# Designing a minibinder against a PaaI family thioesterase

Our target is a PaaI family thioesterase from Acetobacteraceae: MNDIAPPERRFPDLKADHAIPPDLKAAGWKPVPARDYPAMIGPFLARRAGEGWEYAFQPEQRHLNIGGVVHGGMLMSFVDDVLGMTVWEAAGRKPVTTVQLNNHFIAPGKLGELITGRGEVLRATRSVVFIRGMLTQGDKVLTHADGVWKILGSA

We start from this 91-residue minibinder: DDDDEKYAEVLAVVEQHADAAFEEAKKNGGSATKTIEVTIAGKKATVQLTAVIYSYDDDDDDDDDDNRDIYLEVLYEDGDDDFFRFPYEDQ

Predicted starting complex, target first:
């Protein structure tokens, strides 16, 4: 019997959301499923790195500024997600939000190699998390960042 | 295709467990994780399904506007993993 229940749930097409280039899959990268802003600027990738996670995106033409290098806002958006996902795991996957994000743009990002990022929690309290992170491309540090995240619903 | 079957099996886990996880998340500061032992793609797997409710404090009782997300981490017996994240609408 096909019960015509209300369409209570809308789930994305999981197959389409999981597609990544074969060479990246072979290197252990998995897509971070996303919607809204991260989906527009991504896809972002993740893989295990020791006891934590490493994140990445593939620079493409659409990520560049008028000067032909990766837009500083793209690097800032990516590091916000890198640190945010790191905080989320450290906070027991409670919802978190950015309170402060400080960036130093050290070298330009370019087409070619993946841009990768990692975060390191400096201190977690019941309601806030202090964190730092770094974006790299090959041997170059592109961005050093630090910030403060709030754990939502901490009561 | 084997990928199609895997995705259907993942969605079935979500359909079976998501409602209960969100009810628990409401009681637990906006987050709750269920651990489910299943078979996916012919492998034994442990699924961690995390329900997340984003509720910003604005003093209004406006839970209808809260965003809800589901995160799944699937850890297979061979050490491989998959993860998924997508919106959840309870209509």
């Amino acid at each position: 019997m096909n019960d015509i229940a209300p369409p209570e749930r809308r789930f994305p097409d999981l197959k389409a959301d999981h597609a990544i280039p074969p060479d990246l899959k072979a290197a252990g990268w998995k897509p971070v499923p996303a919607r809204d802003y991260p989906a527009m600027i991504g896809p972002f990738l993740a893989r295990r790195a020791g006891e934590g996670w490493e994140y990445a995106f593939q620079p493409e033409q659409r990520h560049l500024n008028i000067g032909g290098v990766v837009h500083g806002g793209m690097l800032m958006s990516f590091v916000d997600d890198v640190l945010g996902m790191t905080v989320w795991e450290a906070a027991g996957r409670k919802p978190v939000t950015t309170v402060q994000l400080n960036n130093h743009f050290i070298a330009p990002g370019k087409l070619g190699e993946l841009i990768t990022g990692r975060g390191e929690v400096l201190r977690a309290t019941r309601s806030v998390v202090f964190i730092r992170g770094m974006l790299t491309q090959g041997d170059k540090v592109l961005t050093h960042a630090d910030g403060v995240w709030k754990i939502l619903g901490s009561a | 295709d084997d990928d199609d079957e895997k995705y259907a099996e993942v969605l079935a886990v979500v359909e079976q467990h998501a409602d209960a996880a969100f009810e628990e998340a409401k009681k637990n500061g906006g987050s709750a994780t269920k651990t489910i032992e299943v078979t996916i793609a012919g492998k034994k797997a442990t699924v961690q399904l995390t329900a997340v409710i984003y509720s910003y404090d604005d003093d209004d009782d406006d839970d209808d506007d809260d965003n809800r997300d589901i995160y799944l981490e699937v850890l297979y017996e061979d050490g491989d993993d998959d993860f998924f994240r997508f919106p959840y609408e309870d209509q």

Let's walk around the site. The binder's first helix and last strand meet the target's N-terminal loop, around F11 and L14. The binder's strands also cover target P33, W53, W88 and P95, hydrophobic residues flanked by positive ones such as K30, R35 and R93. Every structure and binding outcome here is computed, not measured.

Each candidate makes one or more swaps in the reference, the best binder so far.

Candidate 1. We swap F to Y at position 84, R to K at 85 and E to R at 89, and the design ranks worse. On the fourth strand, Y84 and K85 still lie against target H18 and P33, respectively, but K85 is close to target R35. Loop residue R89 only grazes target R10. Repulsion between positive charges may contribute, though no swap is isolated.

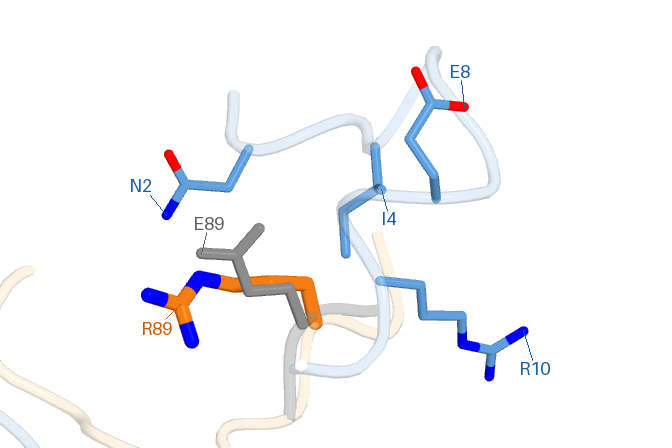
E to R at position 89 with target N2, I4, E8 and R10; close-ups show the old side chain gray, the new one orange and target residues blue. In every panel, a dashed line is a polar contact in that particular model; the discussion ignores those that don't recur across predictions.

Candidate 2. With D to I at position 1, Y to W at 71, F to A at 86 and E to K at 89, the ranking is about unchanged. Position 1 loses its salt bridge to target K15, and the small A86 keeps target F11 but gives up P12 and L14. On the third strand, W71 adds target V32 to its contact with W88. Gains may offset losses, and the reference stays.

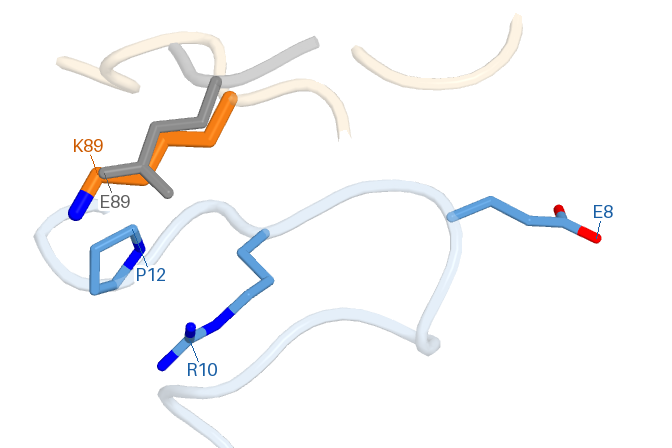
E to K at position 89, with target E8, R10 and P12.

Candidate 3. Swapping Y to N at position 56, D to E at 69, R to Y at 85 and Y to W at 88 is predicted to impair binding severely. The binder cannot be placed reliably, so we can only ask what was at stake. Loop residue Y56 rested on target T97 and L152, while Y88 hydrogen-bonded to target R9 and touched F11. Losing either tyrosine could matter, as could the other swaps.

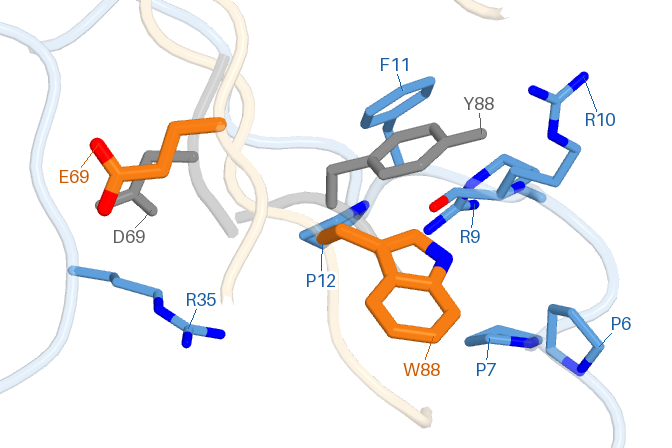
Y to W at position 88 and D to E at 69, with target residues including R9, F11 and R35.

Candidate 4. Next come Y to A at position 54, F to H at 83 and Q to L at 91, which rank far worse. Previously, Y54 covered target P95, F83 nestled among target K30, P33 and W53, and Q91 touched target E8. The new arrangement is too uncertain to read, but removing one ring and making another more polar plausibly weakens hydrophobic packing.

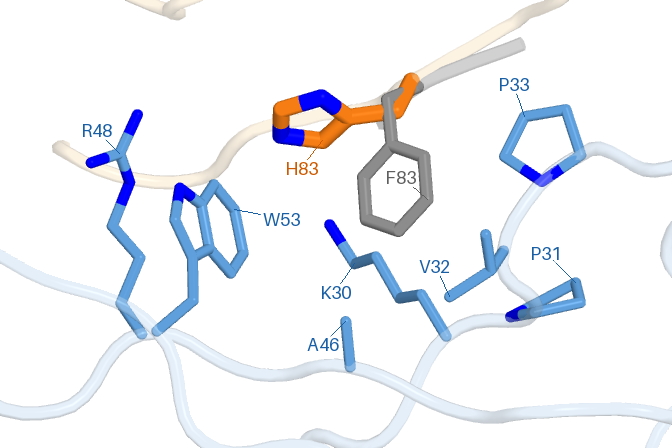
F to H at position 83, with target residues including K30, P33 and W53.

Candidate 5. A single swap, D to I at position 81, makes little difference to predicted binding. This fourth-strand aspartate had a salt bridge and a backbone hydrogen bond with target K30, whereas isoleucine merely brushes K30 and W53. The salt bridge appears dispensable, and we keep the starting design.

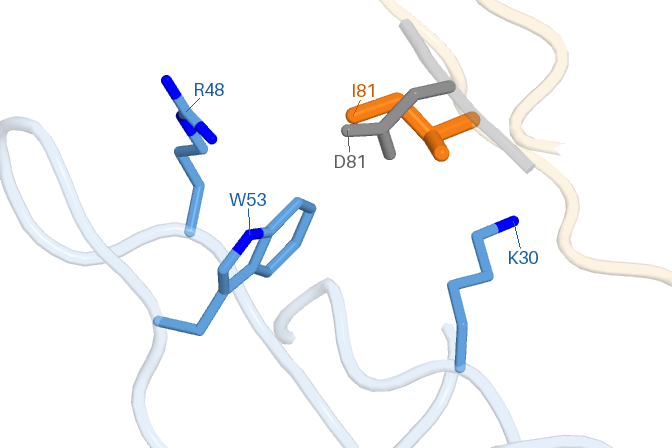
D to I at position 81, with target K30, R48 and W53.

Candidate 6. F to Q at position 86, on its own, ranks worse. The fourth-strand phenylalanine spanned target F11, P12 and L14, while glutamine reaches only F11. A polar amide probably suits this greasy patch poorly. Alanine lost the same contacts in candidate 2 without an overall penalty, but it is nonpolar and came with other swaps.

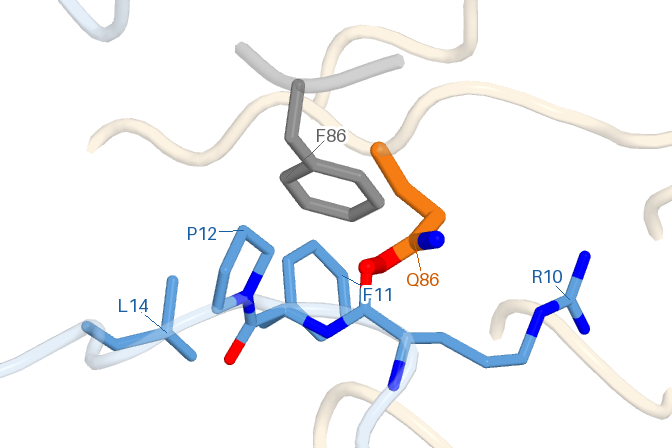
F to Q at position 86, with target R10, F11, P12 and L14.

Candidate 7. Together, D to N at position 1, E to D at 15, Y to R at 54 and Q to N at 91 are predicted to impair binding. Position 1 loses its salt bridge to target K15, and the shorter D15 on the first helix no longer reaches target F11. R54 still meets target P95, but puts a charge where a ring was. These last two changes are plausible causes.

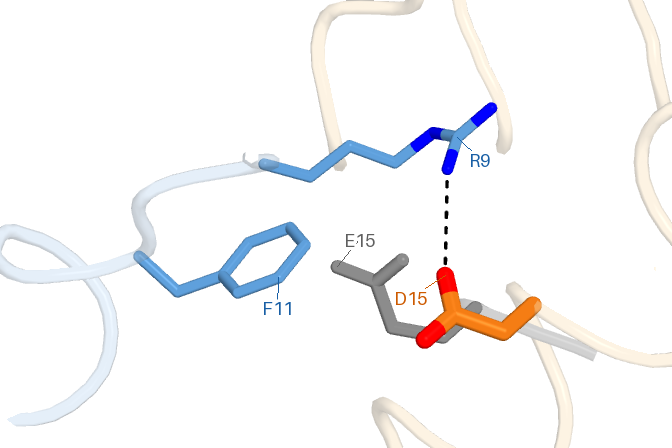
E to D at position 15, with target R9 and F11.

Candidate 8. Now we swap D to H at position 69, and the design ranks about level with the reference, which stays. The third strand loses a salt bridge to target R35, and binder F83 leaves target P33, while binder D82 pairs with target K30. Either the original bridge adds little or the rearrangement compensates.

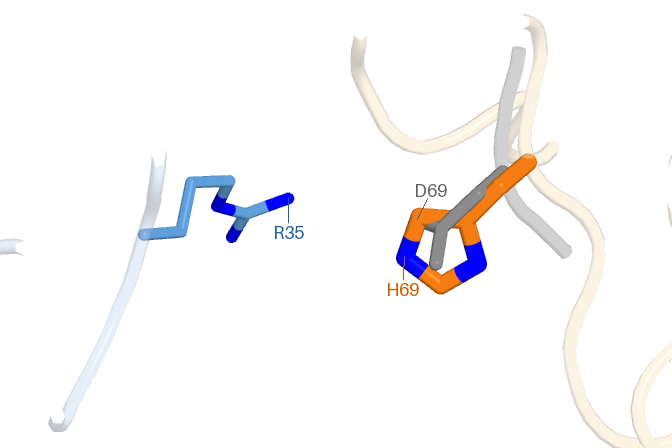
D to H at position 69, with target R35.

Candidate 9. This design carries E to M at position 15, Y to S at 56, D to V at 81 and D to S at 82, and it ranks worse. M15 retains target F11, but serine at 56 loses target T97 and L152. Salt bridges to target K15, K30 and R48 also disappear. Since candidate 5 tolerated losing D81, the missing tyrosine is a likelier suspect than the valine.

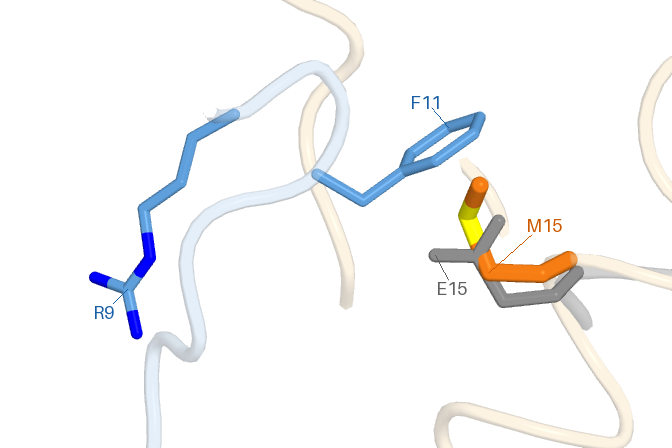
E to M at position 15, with target R9 and F11.

Candidate 10. Swapping S to D at position 31, V to M at 52, Y to H at 71 and E to A at 89 is predicted to impair binding. On the first strand, D31 gains a salt bridge to target K94 but loses serine's hydrogen bond to the backbone of target R93. On the second, M52 loses target W88, and T50 parts from R93. The new charge pair seems insufficient to repay the disturbed fit.

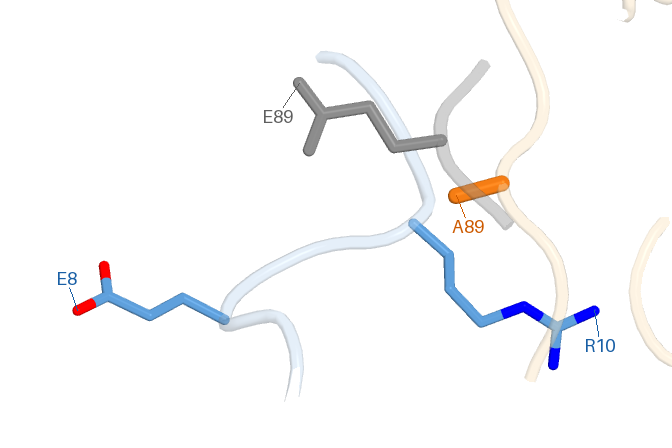
E to A at position 89, with target E8 and R10.

Candidate 11. R to H at position 68 ranks better and becomes the reference. Either residue at this third-strand position hardly meets target R35, so direct contacts don't explain the gain. Elsewhere, binder Y71 and R85 gain contacts with target P33, and binder P87 with target P12. Removing a positive charge near R35 may help the strands settle.

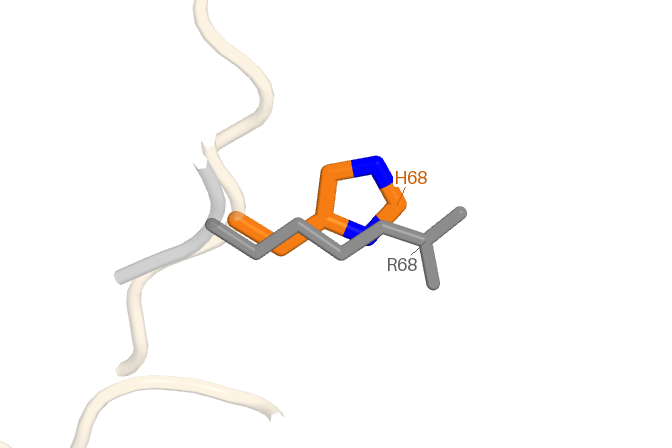
R to H at position 68, with no target residue near enough to be drawn.

Candidate 12. We combine E to L at position 15, H to S at 68, Y to F at 71 and E to K at 73, and the result ranks far worse. No trustworthy complex emerges. In the reference, third-strand E73 forms salt bridges with target R48 and R93, so lysine would bring a positive charge toward those arginines. That is a reasonable explanation, though the swap is not tested alone.

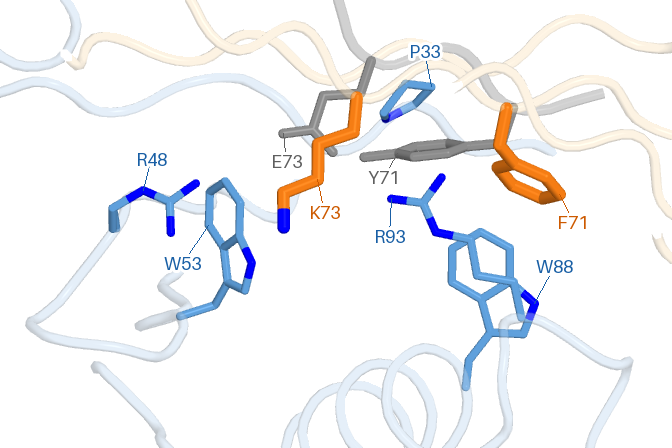
E to K at position 73 and Y to F at 71, with target P33, R48, W53, W88 and R93.

Candidate 13. Y to L at position 7, D to V at 81 and F to L at 83 are jointly predicted to improve binding, and all carry forward. In the first helix, L7 gives up target K15. V81 preserves the backbone hydrogen bond to target K30, and L83 still sits against target P33 and W53, so an aromatic ring seems unnecessary there. The contacts offer no clear reason for the improvement.

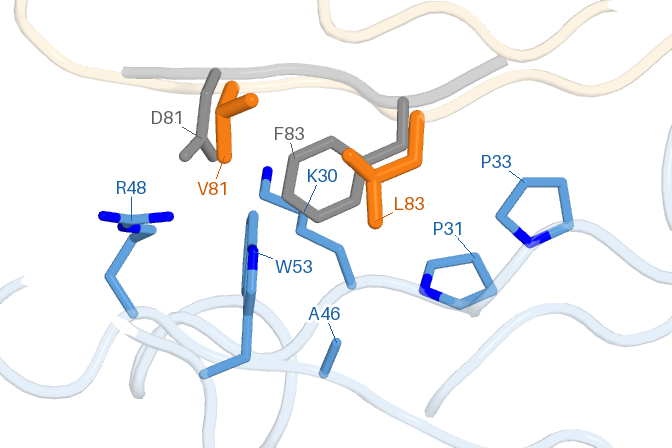
F to L at position 83 and D to V at 81, with target residues including K30, P33 and W53.

Candidate 14. With T to V at position 50, Y to W at 56, E to D at 73 and D to Y at 82, the design ranks far worse. Its placement is unresolved, so we reason from the reference. Valine lacks the hydroxyl that T50 offers target R93, and a shorter acid at 73 may miss that same arginine. Tryptophan might also crowd target T97 and L152.

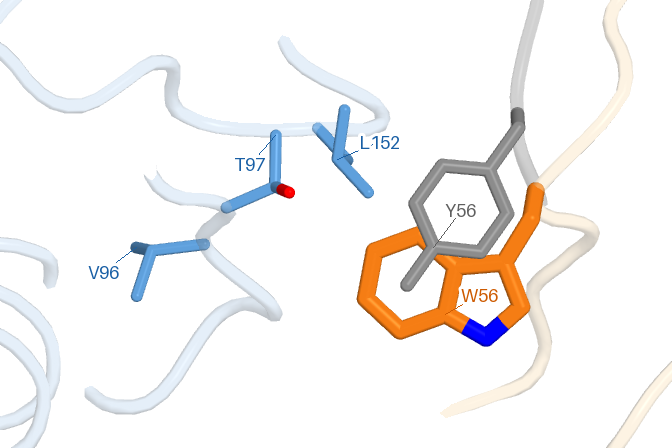
Y to W at position 56, with target V96, T97 and L152.

Candidate 15. We swap T to S at position 50, V to I at 81, R to G at 85 and P to L at 87; the design ranks better and takes over as the reference. S50 keeps the hydrogen bond to target R93, and I81 adds packing against target R48 and W53. G85 and L87 now form backbone-to-backbone hydrogen bonds with target L14 and P12, respectively, and binder D57 gains a salt bridge to target K150. Proline has no backbone NH to donate, so replacing it may help the fourth strand pair with the target loop, but the swaps share the credit.

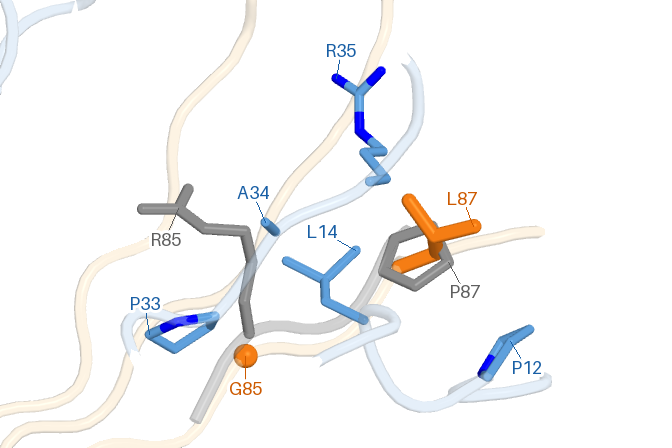
P to L at position 87 and R to G at 85, with target residues including P12, L14 and P33.

Candidate 16. Q to E at position 48, Y to W at 54 and L to D at 83 are predicted to impair binding greatly. Binder Q48 had hydrogen-bonded to target R93, Y54 lay on target P95, and L83 fitted against target K30, P33 and W53. We have no dependable new geometry, but burying aspartate against proline and tryptophan would probably be costly.

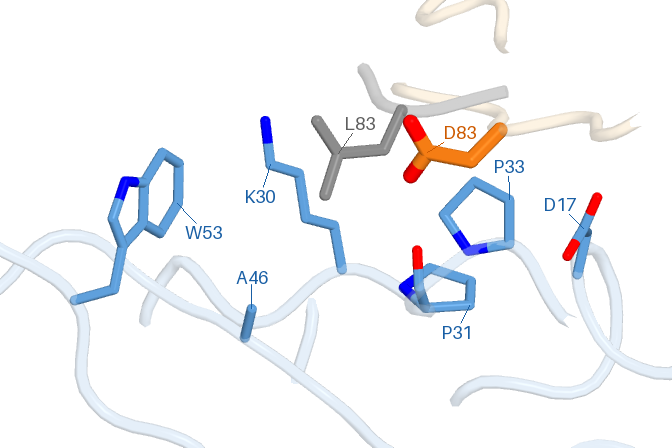
L to D at position 83, with target residues including K30, P33 and W53.

The best design overall is candidate 15, which inherits the swaps of candidates 11 and 13, with position 81 changed again to isoleucine. It ranks far better than the start, and its interface is predicted with confidence.

Here is its sequence: DDDDEKLAEVLAVVEQHADAAFEEAKKNGGSATKTIEVTIAGKKATVQLSAVIYSYDDDDDDDDDDNHDIYLEVLYEDGDIDLFGFLYEDQ

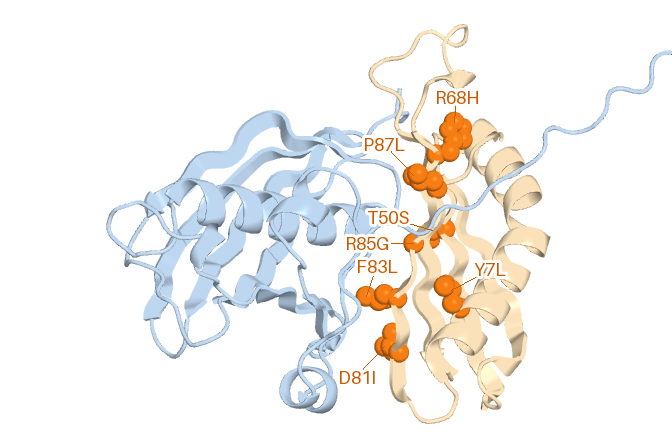
The final complex, with the target pale blue, the binder pale orange and side chains that differ from the start as orange spheres.

So what does this target want? Most swaps came in groups, so much of our answer is inference. Along the target's N-terminal loop, the predictions favor backbone pairing backed by hydrophobic contact: glycine at binder position 85, leucine at 87, and the rings of F86 and Y88 against target F11. Around target W53, they favor nonpolar side chains at 81 and 83.

Across the other strands, they favor keeping binder V52, Y54, Y56 and Y71 over the surface formed by target W88, P95, T97 and L152. For target R93, the preferred partners are a small hydroxyl side chain at 50 and glutamate at 73. Histidine is favored over arginine at 68, while the original salt bridges from 69 and 81 each look optional.

Finally, the predictions argue against glutamine at 86 and, more tentatively, against polar residues at 83, a positive charge at 73, and replacing the tyrosines at 54 and 56.